The surface that the nanobody covered combined an exposed strand, neighbouring stretches of helix and the loops beside them, with hydrophobic side chains lying next to acidic ones. It belonged to the molybdopterin synthase sulfur carrier subunit from Rhabditina. All structures and outcomes here were computed rather than measured, with the effect of each change judged from a model of the complex.

Target sequence: MATPVEIRVRFFGKARELMACEETRATIPNTMSYQELKNLIFHELYIDLESIESACILAVDHTYLSDHSTVSLRPYSEVAIIPPLSGG

Starting nanobody: QVQLQESGGGLVQAGGSLRLSCAKSGRGYTVYGMGWFRQAPGKEREFVAAIRVVFGTTNYADSVKGRFTILRDKGMNTAYLQMNSLEPEDTAVYYCAALGQDYRTGGEEIFWGQGTQVTVSS

Structure prediction before any mutation:
Amino acid sequence: MATPVEIRVRFFGKARELMACEETRATIPNTMSYQELKNLIFHELYIDLESIESACILAVDHTYLSDHSTVSLRPYSEVAIIPPLSGG
Amino acid sequence: QVQLQESGGGLVQAGGSLRLSCAKSGRGYTVYGMGWFRQAPGKEREFVAAIRVVFGTTNYADSVKGRFTILRDKGMNTAYLQMNSLEPEDTAVYYCAALGQDYRTGGEEIFWGQGTQVTVSS
């Protein structure tokens, strides 16, 4: 059974603009699927980001996640919300 | 700011059922809990039911356990209160509430809807 863990959530690029902040904290289950994490981020916790969900990549502690990943989090793990780099 | 809009109230005979809905909108807050409170004339507002949006944990007042169920849509900003086996003592204005945390400051705040009247006749 997953237990709650406090993490750091960092927003880059367009995500930072939509959130109007660079970092916040959240308490979420310490283990889940990648899809579960995406749902929490884009449809539960930070609904202002819903419009860019399909364009964003998530990373945990500087490691990019994929569709088949099981996400494991420790206290103060960094979850990064990374939209595509806009062309110039 | 979080905005809440209740619907589904009305008049029902004892033993009947109603389903209340609460639509949440607005930006700038993480909402980690939603719930229902009620206030009968001349009484204090009292807790009815709550659900945590991340873990799905539910809590109920003893007076409604087994009769009321709180639900929410996955991926949607709506909470529901299914009220079965209604009694005249359930007559009240029912308020939706949301527990929010400001994205930027971490400050916590409770947001309230306008209320919807439920009247249970004998």

Numbering ran sequentially along each chain, without an antibody scheme. At the start, the binder's CDR1 lay against target Leu45 and Asp48, CDR2 against Pro4, Ile28, Pro29 and Leu40, and CDR3 against Met19, Ala20, Thr24, Tyr46 and Asp48. Framework Arg72 formed a salt bridge with target Glu44. Each candidate was made from, and compared with, the best design so far, called the template.

F55Y, in CDR2, was predicted to come out behind the template. Binder Phe55 had rested on target Pro4, Ile28 and Pro29, and the tyrosine candidate could not be placed reliably. The added hydroxyl may have been hard to accommodate against that nonpolar patch.

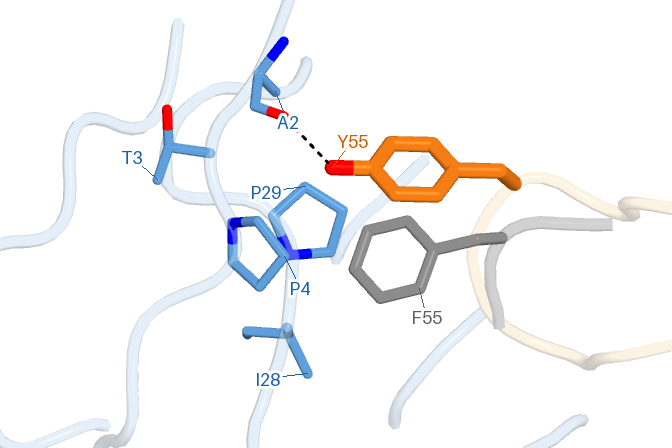
F55Y beside target Pro4, Ile28 and Pro29, with the old side chain in gray, the new one in orange and target residues in blue. Here and below, any dashes link polar atoms that lie close in one sampled model; the text counts only contacts that most of the models share.

The Y29Q candidate was expected to bind less tightly than the template. Tyr29 of CDR1 had only grazed target Leu45, and no dependable complex emerged with glutamine. So slight a contact explained little, though the ring might have supported the loop's shape.

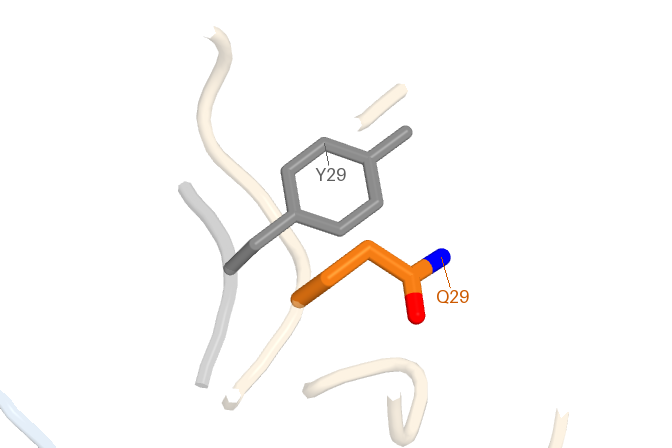
Y29Q, with no target residue near enough to draw.

With R27E/F55I/Q101L/Y103F, the binder's predicted hold loosened. No convincing arrangement was found. Glutamate put a negative charge where binder Arg27 had paired with target Asp48, a plausible source of repulsion. However, the aromatic contacts of Phe55 and Tyr103 were altered too, along with Gln101 at the edge of target Arg25, so no single change could be blamed.

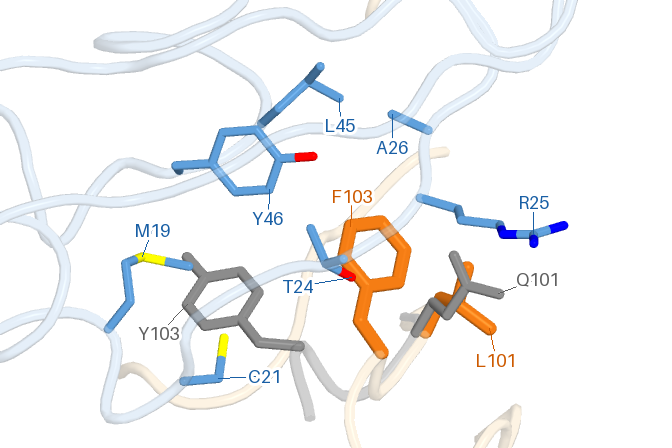
Y103F and Q101L laid onto the template's pose, near target Met19, Thr24, Arg25 and Tyr46.

Y103L, in CDR3, came out level with the template in the predictions. Binder Tyr103 had lain against target Met19, Tyr46 and Asp48 while hydrogen bonding to Thr24 through its backbone. Leucine kept that bond and the Met19 and Tyr46 contacts, and traded packing on Asp48 for Thr24. The binder shifted, and its Gly75 gained a backbone hydrogen bond with target His43, while Arg27 lost its packing on Asp48 and Thr30 its bond to the Leu45 backbone. The ring appeared dispensable, but the template was kept.

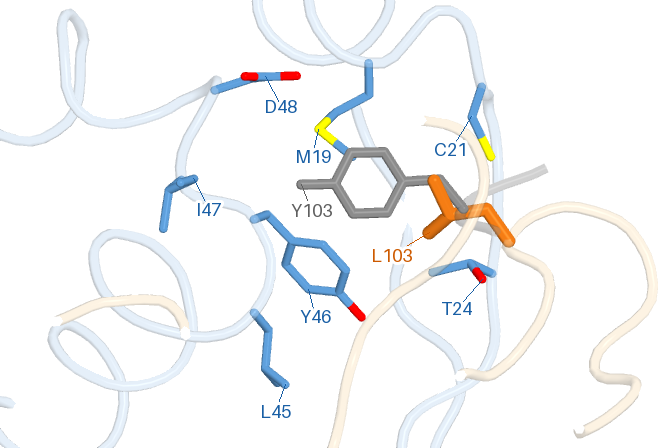
Y103L among target Met19, Thr24, Tyr46 and Asp48.

The Y103K candidate was predicted to bind more weakly than the template. Its position on the target was unresolved. In this template, a flexible, charged lysine probably replaced tyrosine's packing on target Met19 and Tyr46 less well than leucine had, even with acidic Asp48 nearby.

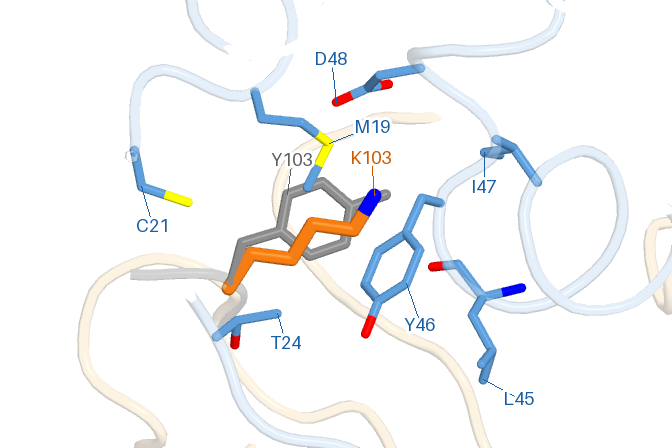
Y103K laid onto the template's pose, near target Met19, Tyr46 and Asp48.

With R27L/G28T/Y29N/R104I, the modelled grip weakened. Leucine could not reproduce the salt bridge from binder Arg27 to target Asp48, and threonine restricted the backbone at Gly28, which had hydrogen bonded to the same aspartate. Binder Tyr29 and Arg104, the latter resting on target Ala20, were also replaced. Without a reliable complex, these remained possible causes only.

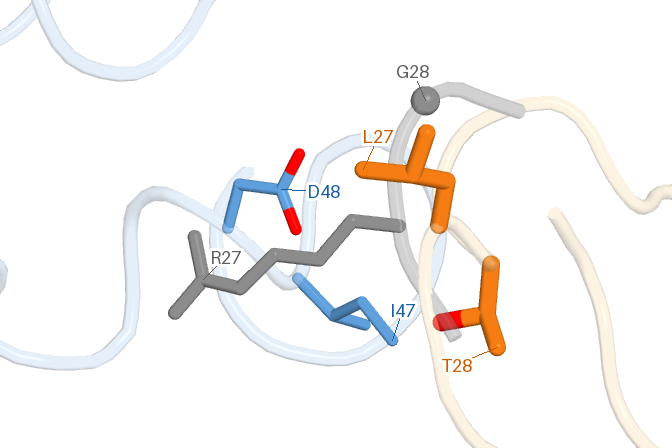
R27L and G28T laid onto the template's pose, beside target Ile47 and Asp48.

R27K/G28Y/T30E/R104S was expected to fall behind the template. Lysine preserved the charge facing target Asp48, but tyrosine added bulk beside it, glutamate replaced the threonine that had bonded to the Leu45 backbone, and serine shortened the side chain reaching Ala20. No clear binding mode emerged, so keeping the charge was evidently insufficient amid these changes.

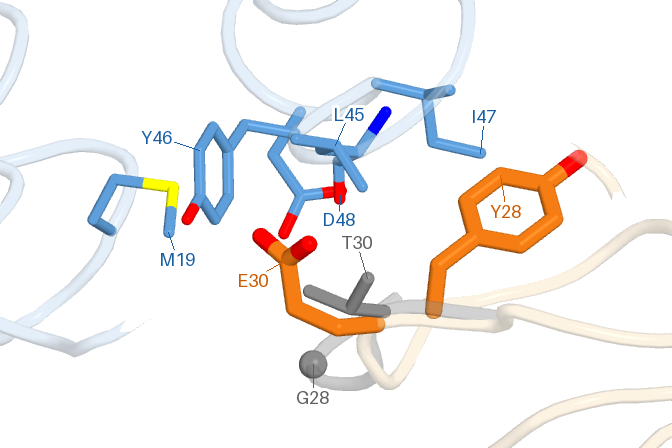
T30E and G28Y laid onto the template's pose, near target Leu45, Tyr46 and Asp48.

The G106N candidate was predicted to bind more tightly than the template. Gly106 of CDR3 had made no lasting contact, whereas asparagine hydrogen bonded to target Thr24 and the backbone of Arg25. A short amide can both donate and accept hydrogen bonds, which suits an exposed strand. That gain apparently outweighed losing the bond from binder Thr30 to target Leu45 and the contact of Phe55 with Ile28. This candidate became the template.

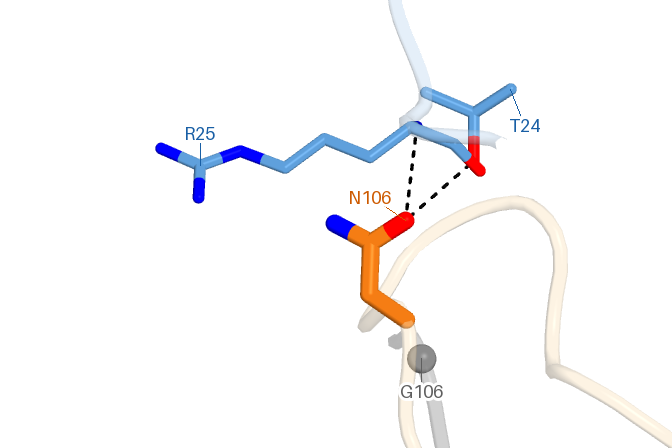
G106N beside target Thr24 and Arg25.

With Y103D, the computed hold loosened sharply. Binder Tyr103 had still covered target Met19 and Tyr46, and the aspartate candidate found no trustworthy placement. Presumably nothing in this template compensated for the lost packing or accommodated the new charge.

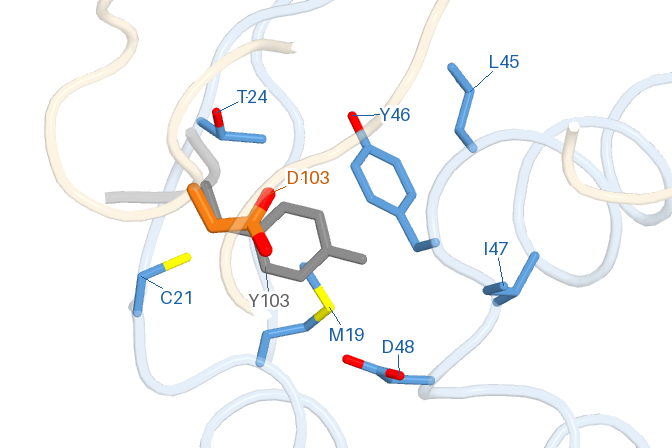
Y103D near target Met19, Thr24, Tyr46 and Asp48.

I110T was predicted to finish far behind the template. Ile110 of CDR3 had no steady contact with the target, yet the threonine complex could not be modelled with confidence. The contacts offered no explanation, although isoleucine may have helped hold the loop against the nanobody's body.

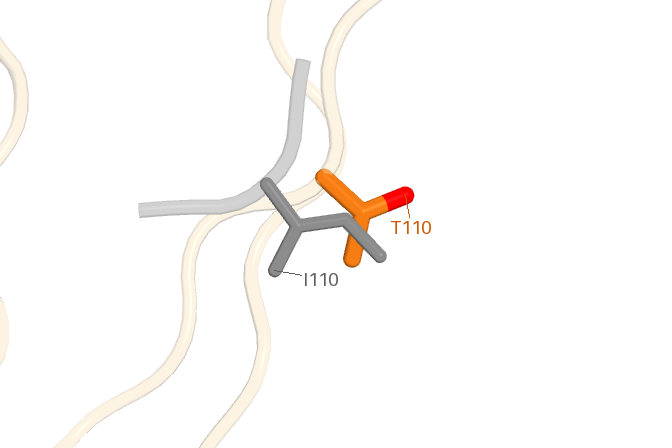
I110T, with no target residue within drawing range.

The G107K candidate was expected to bind about as tightly as the template. Neither glycine nor lysine at this CDR3 position engaged the target consistently, which suggested room for a side chain but little use for one. Binder Thr30 regained its bond to the backbone of target Leu45, and the template stayed as it was.

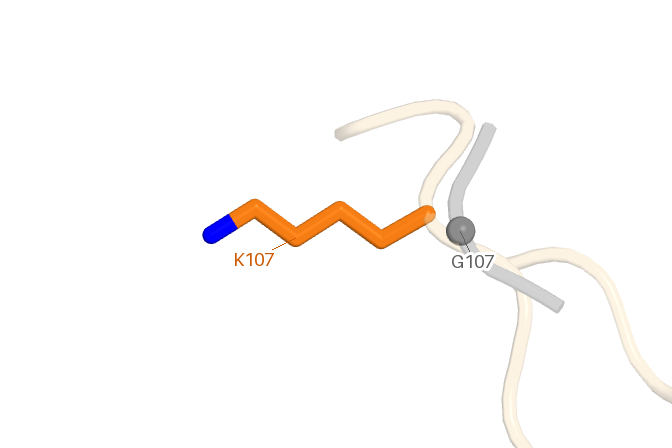
G107K, with no target residue close enough to show.

With V54N/F55D/Y103F/N106E, the predicted hold became much weaker. Polar side chains replaced binder Val54 and Phe55, which together had covered target Thr3, Pro4, Ile28 and Pro29. Tyr103 lost its hydroxyl, and a longer, charged glutamate replaced the asparagine bonded to target Thr24 and Arg25. No credible complex formed, perhaps because separate anchors were disturbed at once.

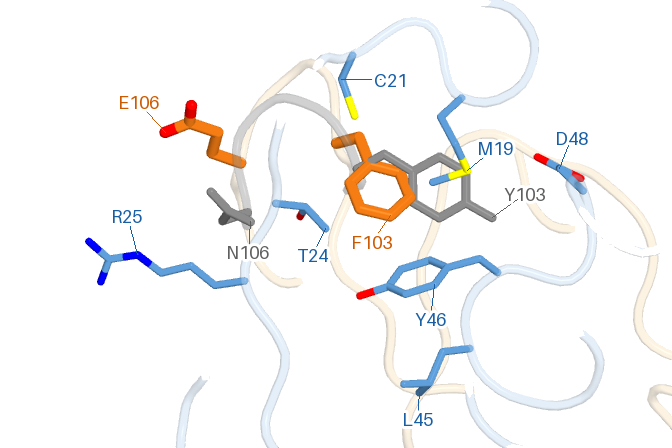
Y103F and N106E laid onto the template's pose, near target Met19, Thr24, Arg25 and Tyr46.

Y32L/R52E/L99K/Y103D came out far ahead of the template in the predictions. Binder Leu32 only brushed target Leu45, and neither Glu52 nor Lys99 made a steady contact, just as the residues they replaced had not. Asp103 kept the Met19 packing and the backbone bond to Thr24 but lost Tyr46. Elsewhere, binder Arg27 gained a hydrogen bond to the backbone of target Leu18, Val54 reached Leu45, and Phe55 recovered Ile28. Since Y103D alone had fared badly, its effect evidently depended on the accompanying changes, possibly through rearranged loops. The whole set was carried forward.

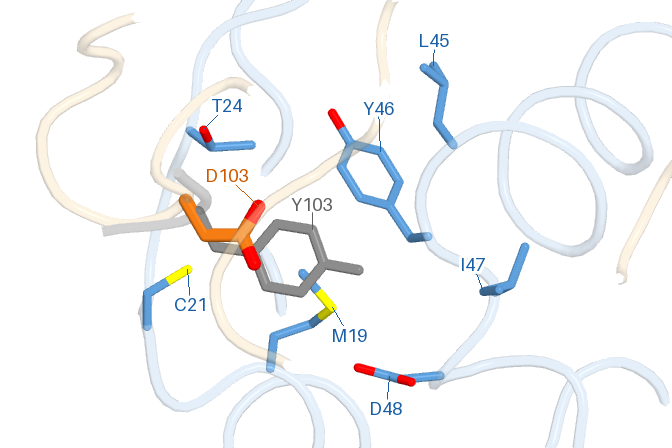
Y103D among target Met19, Thr24, Leu45 and Tyr46.

The V54P candidate was predicted to bind far less tightly than the template. Val54 of CDR2 had nestled against target Ile28, Pro29, Leu40 and Leu45. Proline retained the others and added Thr27, but lost Leu45. That loss, or proline's rigid backbone and missing amide hydrogen, may have spoiled the loop's fit.

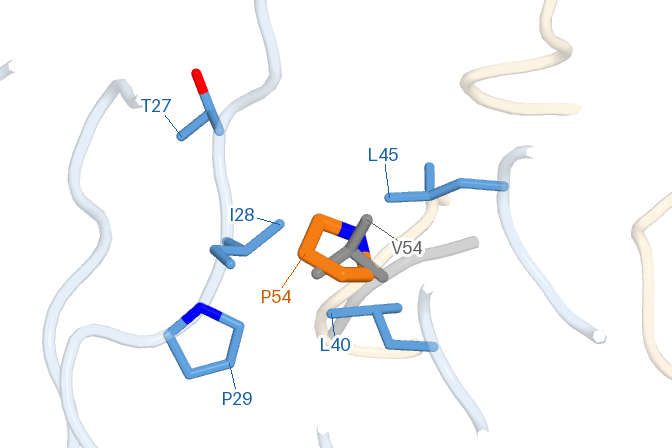
V54P against target Thr27, Ile28, Pro29, Leu40 and Leu45.

With R27T/V54K/Q101Y/N106D, the modelled hold slackened greatly. Threonine removed the arginine linking the binder to target Leu18 and Asp48, and lysine brought a charge to valine's hydrophobic site. Binder Gln101, by then bonded to the backbone of target Arg25, was replaced along with Asn106. The complex was too uncertain to separate these effects.

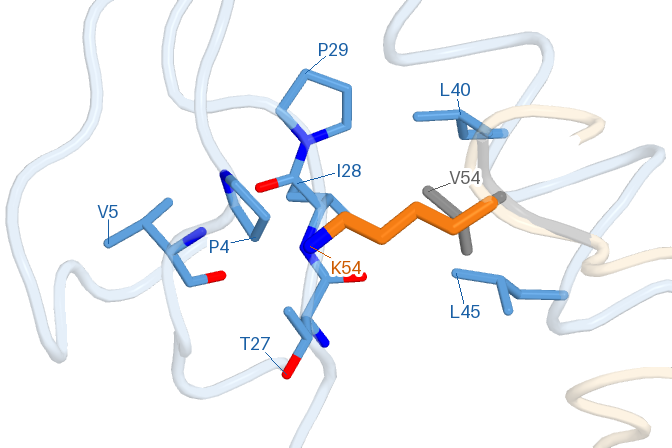
V54K laid onto the template's pose, near target Ile28, Pro29, Leu40 and Leu45.

G100V was predicted to come out ahead of the template. Neither residue at this CDR3 position made a lasting target contact, so the interface did not explain the gain directly. Valine permits fewer backbone conformations than glycine and may have steadied the loop. The change joined the template.

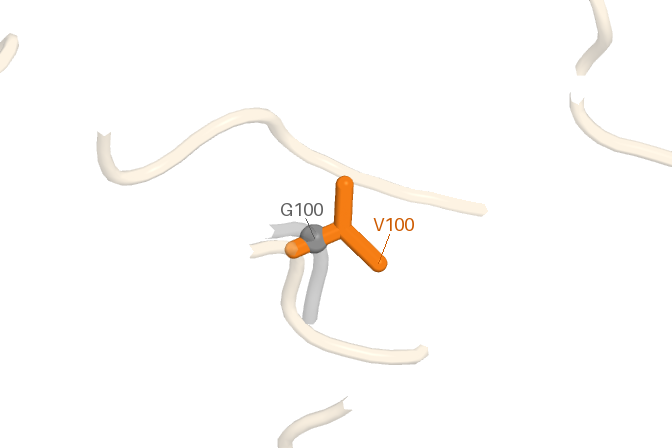
G100V, with no target residue near enough to appear.

The V53I/V54T/D103N/R104Y candidate was expected to bind much less tightly than the template. Binder Ile53 still rested on target Glu44, and Asn103 kept the backbone bond to Thr24. Thr54 exchanged Pro29 for Leu40 and brought a hydroxyl into nonpolar surroundings, while Phe55 gained Thr3. Tyr104 merely skimmed target Cys21, where arginine had hydrogen bonded to the Ala20 backbone. The changes at 54 and 104 looked the likelier causes, but neither was isolated.

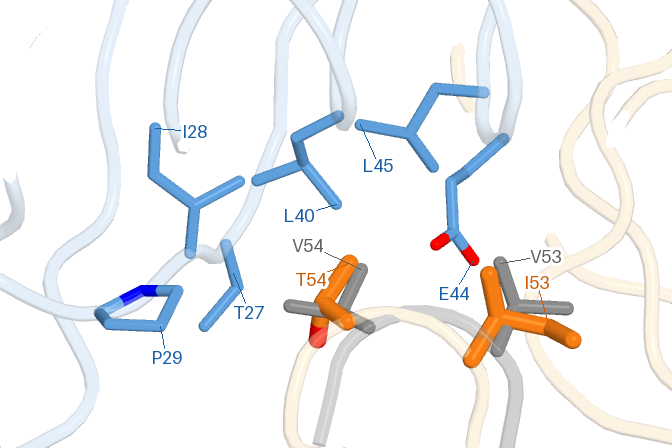
V54T and V53I near target Ile28, Pro29, Leu40, Glu44 and Leu45.

With R27W/F55Y/Q101A/N106T, the predicted grip loosened markedly. Tryptophan could not form a salt bridge with target Asp48, and F55Y repeated a change that had been unfavorable alone. Alanine and threonine replaced the amides bonded to target Thr24 and Arg25. No reliable placement survived the combination.

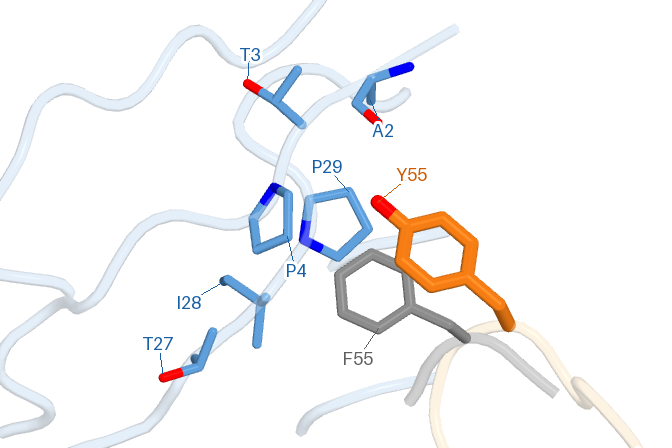
F55Y laid onto the template's pose, beside target Pro4, Ile28 and Pro29.

K99L was predicted to land far behind the template. Lys99 of CDR3 had no steady target contact, yet restoring the original leucine left no dependable complex. This reversal showed that the template relied on lysine, though the contacts did not reveal why. It may have organized the loops by balancing the introduced Glu52 or Asp103.

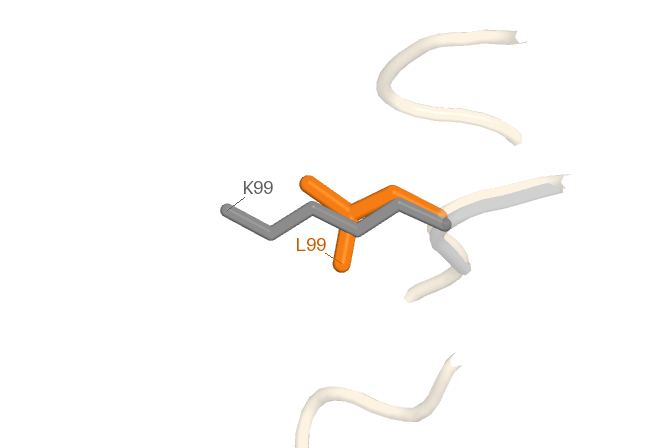
K99L laid onto the template's pose, with no target residue close enough to draw.

The best design overall carried Y32L/R52E/L99K/G100V/Y103D/G106N. It was predicted to bind far better than the starting nanobody, with moderate confidence in the modelled interface.

Final sequence: QVQLQESGGGLVQAGGSLRLSCAKSGRGYTVLGMGWFRQAPGKEREFVAAIEVVFGTTNYADSVKGRFTILRDKGMNTAYLQMNSLEPEDTAVYYCAAKVQDDRTNGEEIFWGQGTQVTVSS

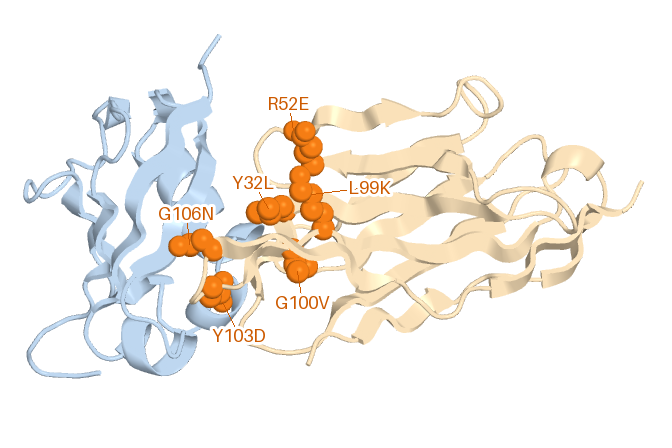
The whole final complex, with the target in pale blue, the binder in pale orange and side chains differing from the start as orange spheres.

Taken together, the predictions favored a binder with nonpolar side chains at 54 and 55, here valine and phenylalanine, against target Pro4, Ile28, Pro29 and Leu45. Along the strand, they favored the amides of binder Gln101 and Asn106 bonding to target Thr24 and the Arg25 backbone, with Asn106 supported by a change made alone. Position 103 bonded to Thr24 through its backbone, and its acceptable side chains depended on the rest of the binder.

The favored design also met target Asp48 with Arg27, and Glu44 with framework Arg72 and Lys74. Binder Arg27 and Arg104 bonded to the backbones of target Leu18 and Ala20, although neither was ever changed alone. Binder Thr30 rested on target Leu45 and Tyr46, Val53 on Glu44 and Asn77 on Ile47, while Gly75 bonded to the His43 backbone.

The predictions argued against proline at 54, tyrosine at 55, glutamine at 29, and lysine or aspartate at 103 without supporting changes. They also favored binder Lys99, Val100 and Ile110 over the alternatives tried, so a residue that did not touch the target could not be assumed free to change.